# Design review: a minibinder against VapC

The target was the tRNA(fMet)-specific endonuclease VapC from the Bacteroidota/Chlorobiota group.

Target sequence: MNRSLIDTDILSYFFKGIPSVGSGFQKYLKEYNQIEISIISVYEIRSGLFAKGALKQLAEFERFLLGCNVIPLSDQSVQISAEIYGKLKKEGQRLDDIDLLVAGIALENGFSLVTNNLKHFSRIPGLSVENWNS

Starting binder sequence: SPERQRRLEEFLRELKRLRNPSNAEIAELIVELGFEPRDFLPIFVELRQEGYSVDTLFDIQDEFLDRI

Predicted starting complex, target first:
Amino acid sequence: MNRSLIDTDILSYFFKGIPSVGSGFQKYLKEYNQIEISIISVYEIRSGLFAKGALKQLAEFERFLLGCNVIPLSDQSVQISAEIYGKLKKEGQRLDDIDLLVAGIALENGFSLVTNNLKHFSRIPGLSVENWNS
Amino acid sequence: SPERQRRLEEFLRELKRLRNPSNAEIAELIVELGFEPRDFLPIFVELRQEGYSVDTLFDIQDEFLDRI
């Protein structure tokens, strides 16, 4: 399997104990030493936990992050995301800014994207997508 | 890595032989099998699949880190 960027929804399903997602992580970690998550997913999880006042869960998430490879948003990722935005807009299509930035990070680093939102990401040329929640 | 996968399989076999192990007993097994701190993510995933709560997994990690 390819090195992969793990999207926010997949991480959330893992913490909820969804068995098929856990099996996906098991299979992935047979081949690779770490999981890769984007700084965008870190933001989404942190902000959601802050909004709920879930301070214990926030501390647990921060400890989990120490075992992860957190992939930054670089200028090149932003360039790729902007080019996708322009292409989709010319075709009369839209994708959320968050999804565009995640896709840009995955493409810059040559990662497949693991997400439960295949419909949104399947429209991005050159991006391989998988869903471990099935 | 094949070596890490073999250790994880041995960990799971030994875990199943223990009857209702404490967090400290699980941590001792992790040390005994030669895992290092960087290996805790795959251990976390395996224990999660065995039904351990997230809170328990972090307690086991603390026990493991105290022993090394």

None of these binders was made or tested, so all structures and outcomes are predictions.

## 1. D62Y

Asp62, on the binder's helix 4, formed a salt bridge with the target's Arg63. Predicted binding after D62Y was better than that of the starting design.

Tyr62 packed against the same arginine, and the binder's Leu41 gained contact with target Gly67. An aromatic ring can lie along an arginine side chain, which may have repaid the lost charge pair. This design became the reference, meaning the best so far and the basis for further swaps.

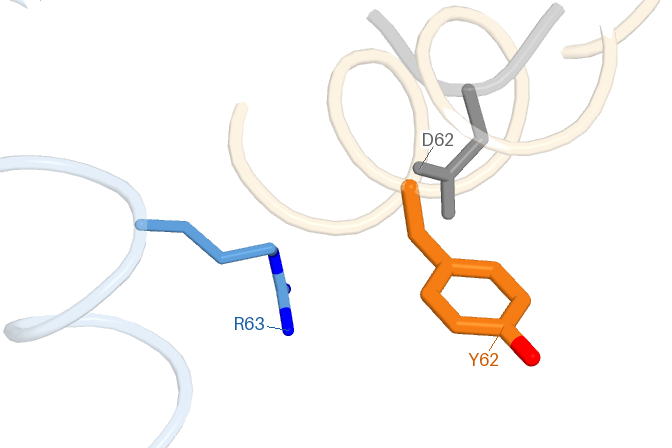
D62Y beside target Arg63, with the old side chain in gray, the new one in orange and the target in blue. Dashes in these pictures mark polar contacts in a single prediction; some don't hold up in repeat predictions, and the text doesn't count them.

## 2. P42T, E46D, V54P and Q61E

On helix 3, Pro42 grazed target Leu29 and Glu46 hydrogen-bonded to target Gln26. On helix 4, Val54 rested on target Phe15 and Gln61 bonded to the backbone of target Arg63. Computationally, the binder carrying these four swaps bound very unfavorably compared with the reference.

No reliable bound arrangement emerged. Proline might have disturbed helix 4, and the shorter aspartate might have fallen short of Gln26, but no swap could be singled out. All were dropped.

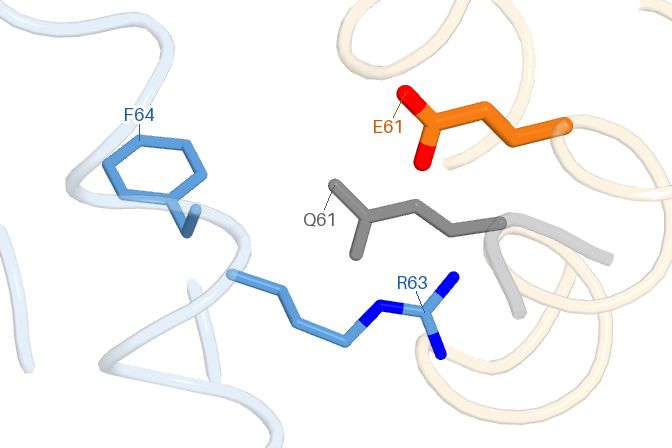
Q61E with target Arg63 and Phe64.

## 3. E46N and Y62W

The binder's Glu46 both packed against and hydrogen-bonded to target Gln26, while Tyr62 lay on target Arg63. The predicted outcome for E46N with Y62W, set against the reference, was a loss.

Asn46 kept the hydrogen bond without the packing, and Trp62 still met Arg63. Elsewhere, helix 3 lost contacts with the target's Phe15 and Gly22, suggesting a poorer seating that either swap could have caused. Neither was kept.

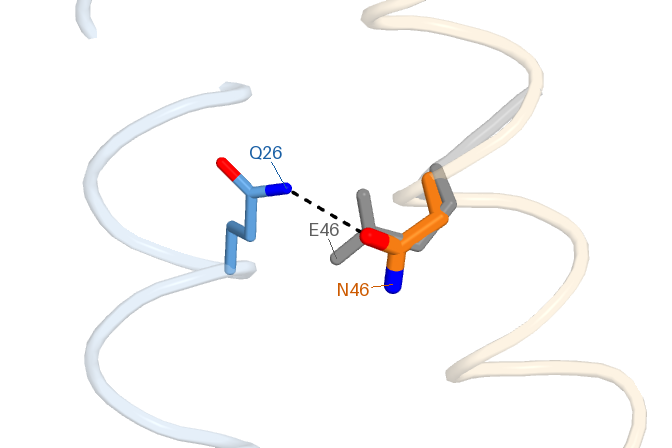
E46N beside target Gln26.

## 4. P42L and V45I

Pro42 only brushed target Leu29, whereas Val45, a turn along helix 3, nestled among the target's Phe14, Phe25 and Gln26. The modelled interface after P42L and V45I was plausibly far less stable than the reference's.

The binder could not be placed with confidence. Both swaps added bulk to the binding face of the helix, so crowding was a possible cause. The reference stood.

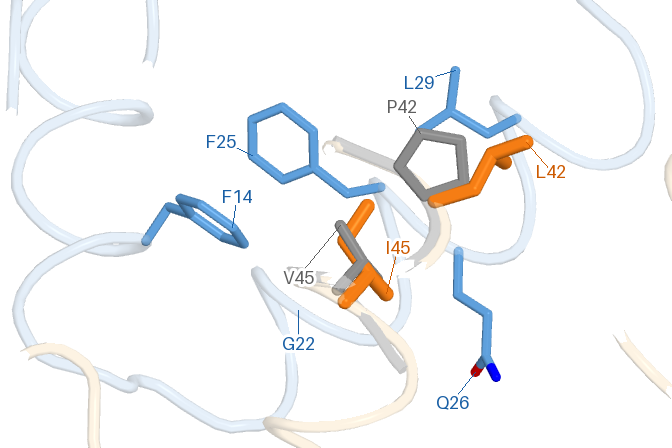
V45I and P42L with target Phe14, Gly22, Phe25, Gln26 and Leu29.

## 5. R48K and Y62F

Arg48 on helix 3 hydrogen-bonded to the backbone of target Phe15, and Tyr62 leaned on target Arg63. The R48K and Y62F mutant was expected to bind far less avidly than the reference.

Phe62 preserved the arginine contact, but Lys48 lost the backbone bond and merely skimmed the target's Phe14 and Gly17. The binder's Gln49 also left target Gly22. These changes pointed toward lysine fitting poorly, though it was not tried alone. Both swaps were discarded.

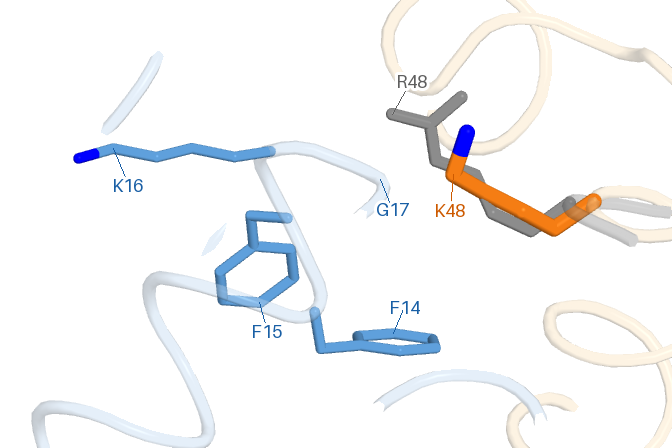
R48K with target Phe14, Phe15, Lys16 and Gly17.

## 6. L33F

Leu33, on the binder's helix 2, had no lasting contact with the target. Predicted binding after L33F was better than that of the reference.

Phe33 also stayed off the target, and the binder's Phe44 lost its contact with target Phe15, so the interface did not explain the gain. The larger ring may have altered packing within the binder. L33F was carried forward.

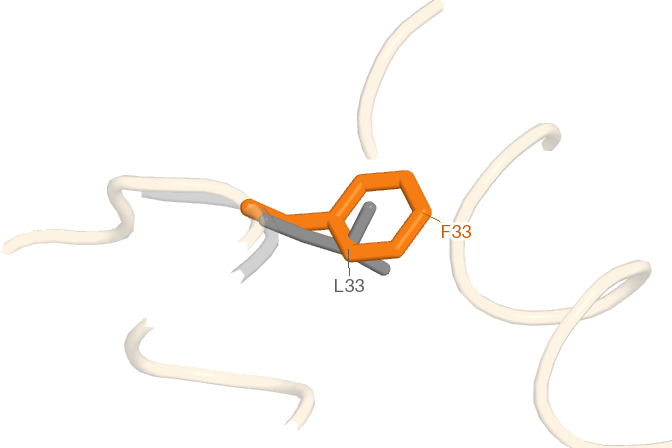
L33F, with no target residue near enough to draw.

## 7. R48F and Q49M

In the current reference, Arg48 only skirted the target from Phe14 to Gly17. Its neighbor Gln49 lay against target Gly22 and hydrogen-bonded to target Ser23. Computationally, the binder carrying R48F and Q49M bound favorably compared with the reference.

Phe48 packed against the target's Phe14, Gly17, Pro19 and Gly22, and Met49 stretched across Gly22, Ser23 and Gln26. Glycines leave backbone exposed, and large nonpolar side chains probably covered that surface better. Both swaps were kept, although the binder's Asp59 now sat near the like-charged target Glu60.

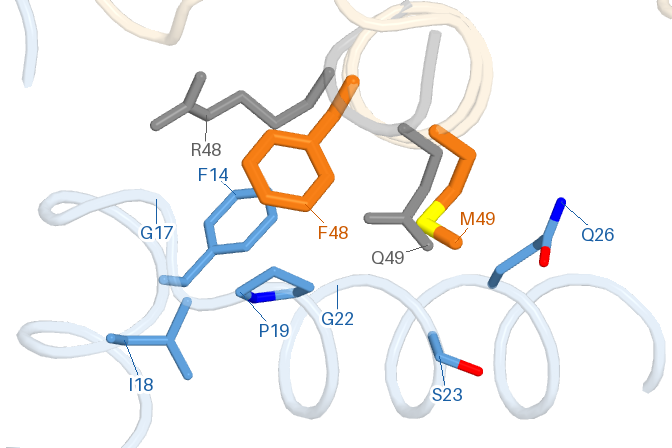
R48F and Q49M with target Phe14, Gly17, Ile18, Pro19, Gly22, Ser23 and Gln26.

## 8. R4L, Q5N, I43V and L57G

Arg4 on helix 1 hydrogen-bonded to the target backbone at Leu29, Tyr32 and Asn33, and Gln5 grazed target Lys30. The binder's Ile43 and Leu57 had no persistent target contact. Relative to the reference, the predicted outcome for these swaps was a large loss.

The binder shifted, with Leu4 and Asn5 both against Lys30, and its Leu41 parted from the target's Phe64 and Gly67. Leucine could not replace arginine's hydrogen bonds, and glycine may have weakened helix 4; either could have contributed. The set was rejected.

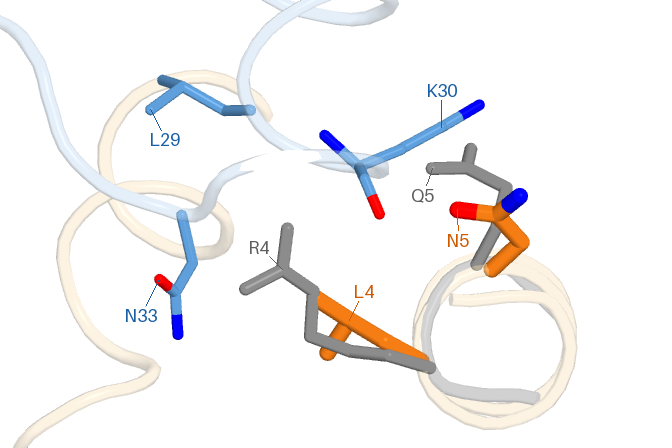
R4L and Q5N with target Leu29, Lys30 and Asn33, the old binder superimposed on the new pose.

## 9. L41Q, F44R, F48K and Q61N

Leu41 sat among the target's Leu29, Ile35, Phe64 and Gly67. Phe44 and Phe48 both met target Phe14, and Gln61 bonded to the backbone of target Arg63. After these four swaps, the modelled interface was plausibly much less stable than the reference's.

The prediction gave no dependable placement. Putting polar or charged groups at three nonpolar positions probably spoiled the hydrophobic face of helix 3, though the individual costs were unknown. None was retained.

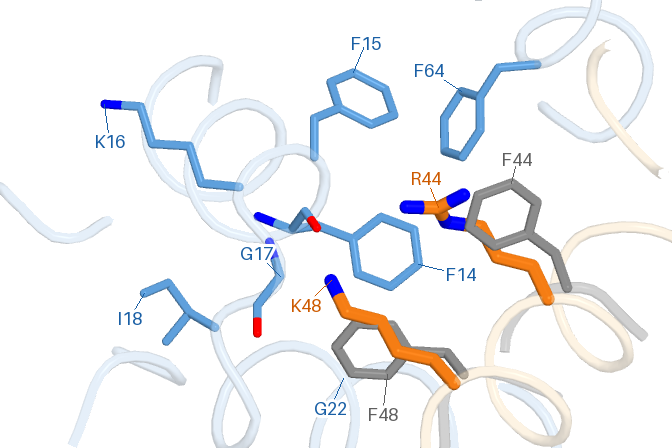
F48K and F44R, superimposed on the earlier pose, with target residues including Phe14, Phe15, Gly17 and Phe64.

## 10. F58H

Phe58 on helix 4 packed against the target's Phe15, Glu60 and Phe64. The F58H mutant was expected to bind about as well as the reference.

His58 held on to Phe15 and Glu60 but not Phe64. A smaller, more polar ring apparently did much the same job. With no clear gain, Phe58 stayed.

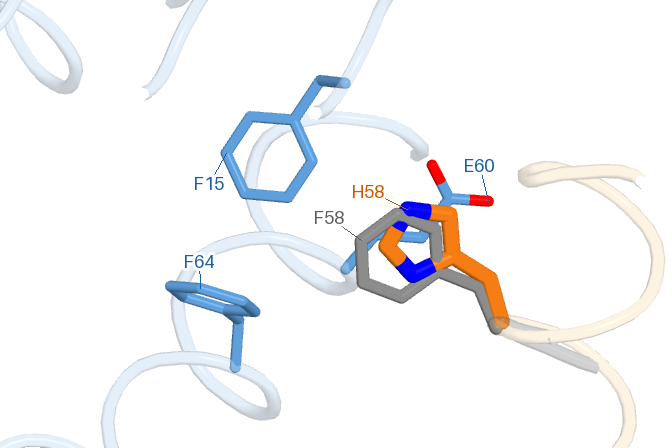
F58H with target Phe15, Glu60 and Phe64.

## 11. F44H and V45I

Phe44 rested on target Phe14, and Val45 fitted among the target's Phe14, Phe25, Gln26 and Leu29. Predicted binding after F44H and V45I was worse than that of the reference.

Ile45 kept valine's partners, while His44 left Phe14 and only brushed target Phe64. The binder's Phe48 gained target Ile18, and its Met49 lost Gln26. Weaker aromatic packing at position 44 was a likely cause, but isoleucine's bulk could also have mattered. Both swaps were dropped.

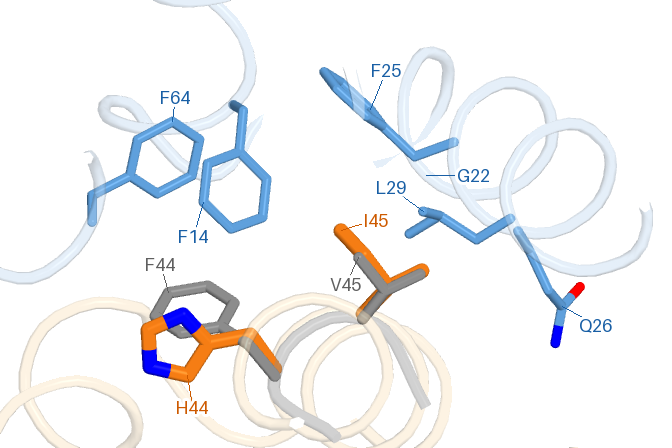
V45I and F44H with target Phe14, Gly22, Phe25, Gln26, Leu29 and Phe64.

## 12. Q5N and P42A

The binder's Gln5 and Pro42 made only glancing contact with the target's Lys30 and Leu29, respectively. Computationally, the design carrying Q5N and P42A bound favorably compared with the reference.

Asn5 packed against Lys30 and hydrogen-bonded to its backbone. Ala42 still hardly reached Leu29, and the binder's Phe48 lost target Phe14. The new bond may have helped, as may replacing a helical proline with alanine. Both swaps entered the reference.

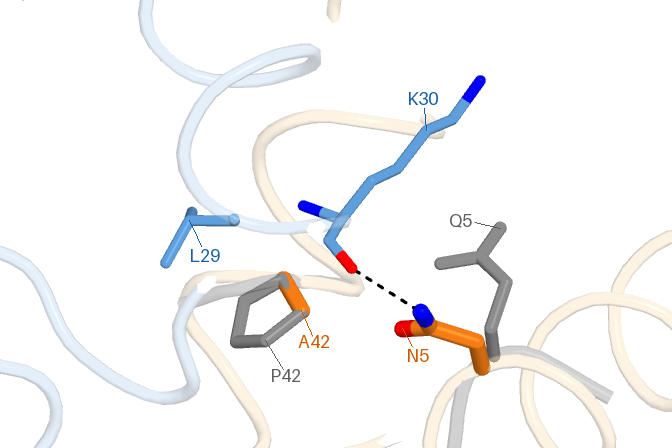
Q5N and P42A with target Leu29 and Lys30.

## 13. P37A

Pro37, early in helix 3, lightly touched target Leu66. The predicted outcome for P37A, compared with the reference, was a wash.

Ala37 made the same marginal contact. Proline is often tolerated near the start of a helix, so there may have been little strain to relieve. Pro37 remained.

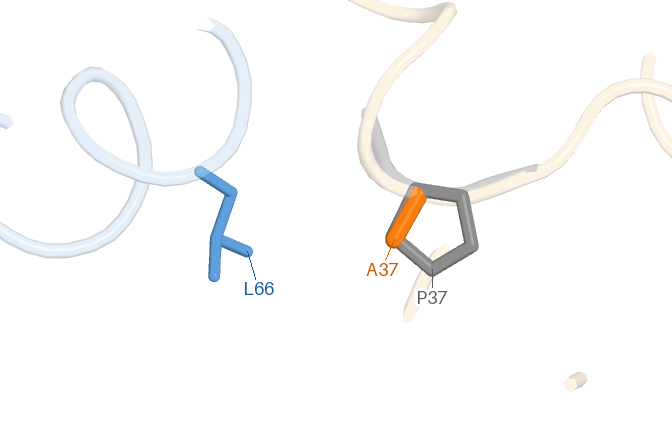
P37A beside target Leu66.

## 14. R19P

Arg19 lay in a binder loop without a regular partner on the target. The modelled interface after R19P was plausibly as stable as before.

The proline also stayed clear of the target, which probably explained the indifference. The binder's Arg4 lost its bond to the backbone of target Tyr32 at no evident cost. The reference was unchanged.

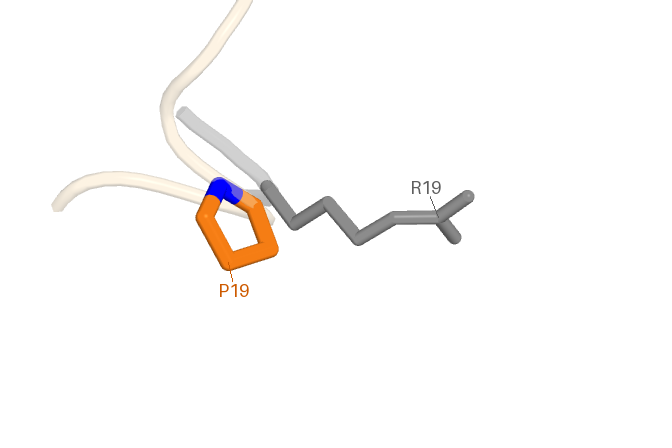
R19P, with no target residue within drawing range.

## 15. R19P, I30V, D39E and E50K

None of the replaced binder residues engaged the target consistently: Arg19 in the loop, Ile30 on helix 2, or Asp39 and Glu50 on helix 3. The mutant with all four swaps was expected to bind more avidly than the reference.

The new residues were equally detached. The binder's Phe48 regained target Phe14, while its Arg4 lost the bond to target Tyr32. These contacts gave no clear explanation, leaving an indirect effect of shape or charge possible. Since R19P alone had been neutral, the gain probably required at least one of the others. All four were carried forward.

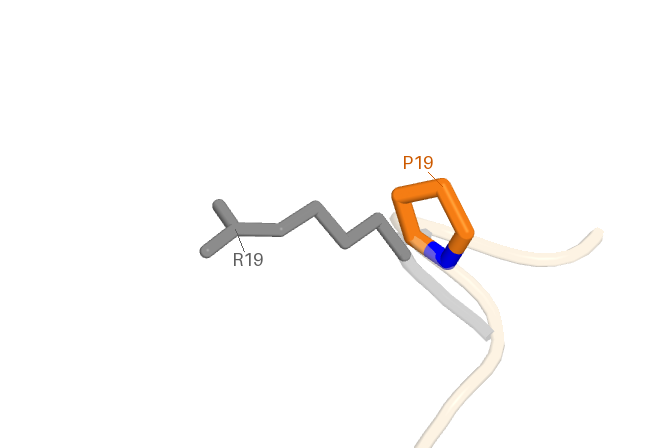
R19P in this design, with no target residue close enough to show.

## 16. A42K and F58L

Ala42 grazed target Leu29, and Phe58 lay against the target's Phe15, Glu60 and Phe64. Predicted binding after A42K and F58L was worse than that of the reference.

Lys42 packed against Leu29 and hydrogen-bonded to target Asn33, but Leu58 kept only Glu60. The binder's Ser1 and Arg4 lost their bonds to Asn33 and Leu29, and its Phe48 left target Phe14. Removing the ring at 58 may have cost aromatic packing, and lysine may have displaced the binder's N-terminus. Neither swap was kept.

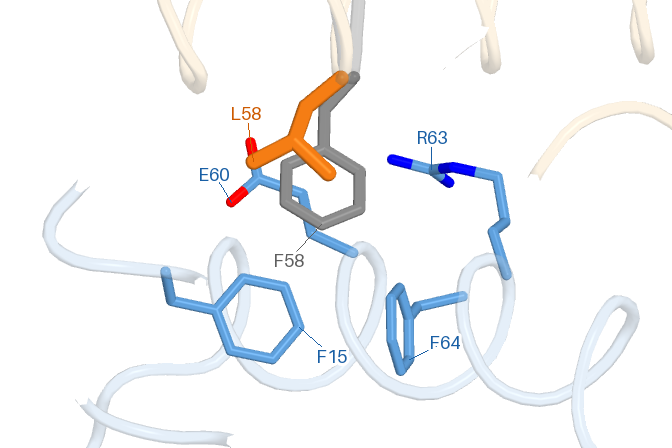
F58L with target Phe15, Glu60, Arg63 and Phe64.

## 17. Y62M

The binder's Tyr62 still rested on target Arg63. Computationally, the design carrying Y62M bound comparably to the reference.

Met62 scarcely reached the arginine, suggesting that ring packing was dispensable here. The earlier gain from D62Y may therefore have owed something to removing aspartate, a poor helix former. Tyr62 was retained.

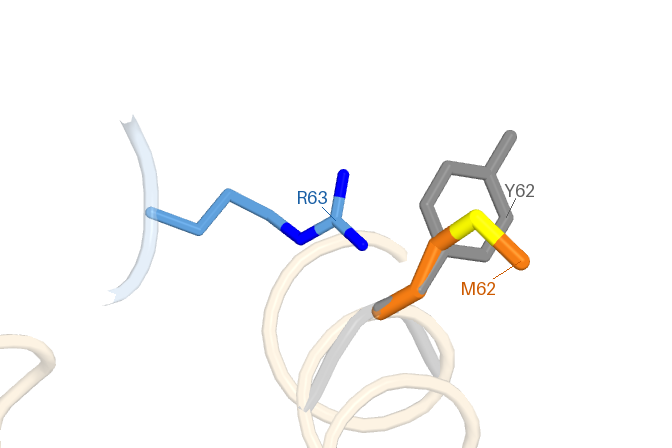
Y62M beside target Arg63.

## 18. R38M

Arg38 on helix 3 skimmed the target's Gln34, Leu66 and Gly67. After R38M, the modelled interface was plausibly about as stable as the reference's.

Met38 settled against Gln34, but this peripheral contact apparently added little. The swap was not adopted.

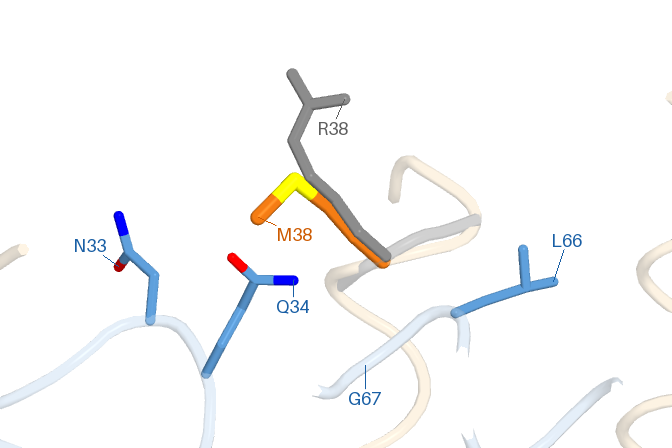
R38M with target Asn33, Gln34, Leu66 and Gly67.

## The resulting binder

Design 15 was the best overall, with a confidently modelled interface and far better predicted binding than the start. It carried Q5N, R19P, I30V, L33F, D39E, P42A, R48F, Q49M, E50K and D62Y.

Final sequence: SPERNRRLEEFLRELKRLPNPSNAEIAELVVEFGFEPREFLAIFVELFMKGYSVDTLFDIQYEFLDRI

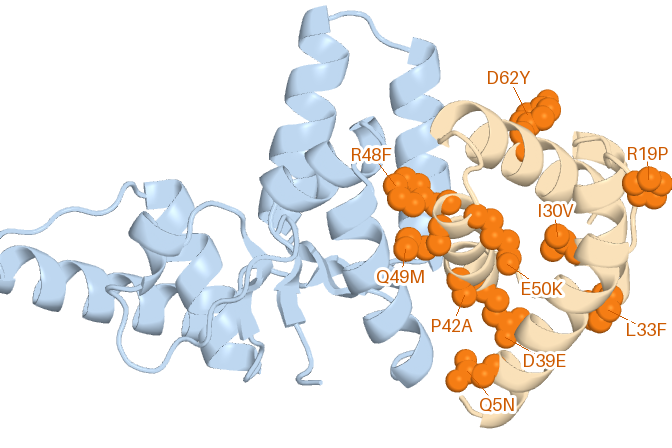
The final complex, with the target in pale blue, the binder in pale orange and side chains changed from the start as orange spheres.

## What this target wants from a binder

The predictions favored a nonpolar face on helix 3. Leu41 met the target's Leu29, Ile35 and Phe64, Phe44 met target Phe14, and Val45 fitted beside target Phe14 and Phe25. An aromatic residue at 48, paired with methionine at 49, covered the target surface around Gly17 and Gly22. Glu46 added a hydrogen bond and packing at target Gln26, and alanine was the preferred residue at 42. Most of this evidence came from combined swaps.

On helix 4, the favored designs kept Val54 against target Phe15, a ring at 58, and Gln61 bonded to the backbone of target Arg63. Tyrosine and methionine served similarly at 62. On helix 1, Arg4 and Asn5 supplied hydrogen bonds to the target backbone at Leu29 and Lys30. Swaps away from the interface also improved predicted binding, for unclear reasons. The binder's Asp55 and Asp59 remained near target Glu60, a possible repulsion that no swap at those positions explored.

The predictions disfavored designs that put polar or charged residues at 41 and 44, lysine at 48, isoleucine at 45, larger side chains at 42 or shorter ones at 46. They likewise went against designs that removed Arg4 or the ring at 58, or introduced proline or glycine into helix 4.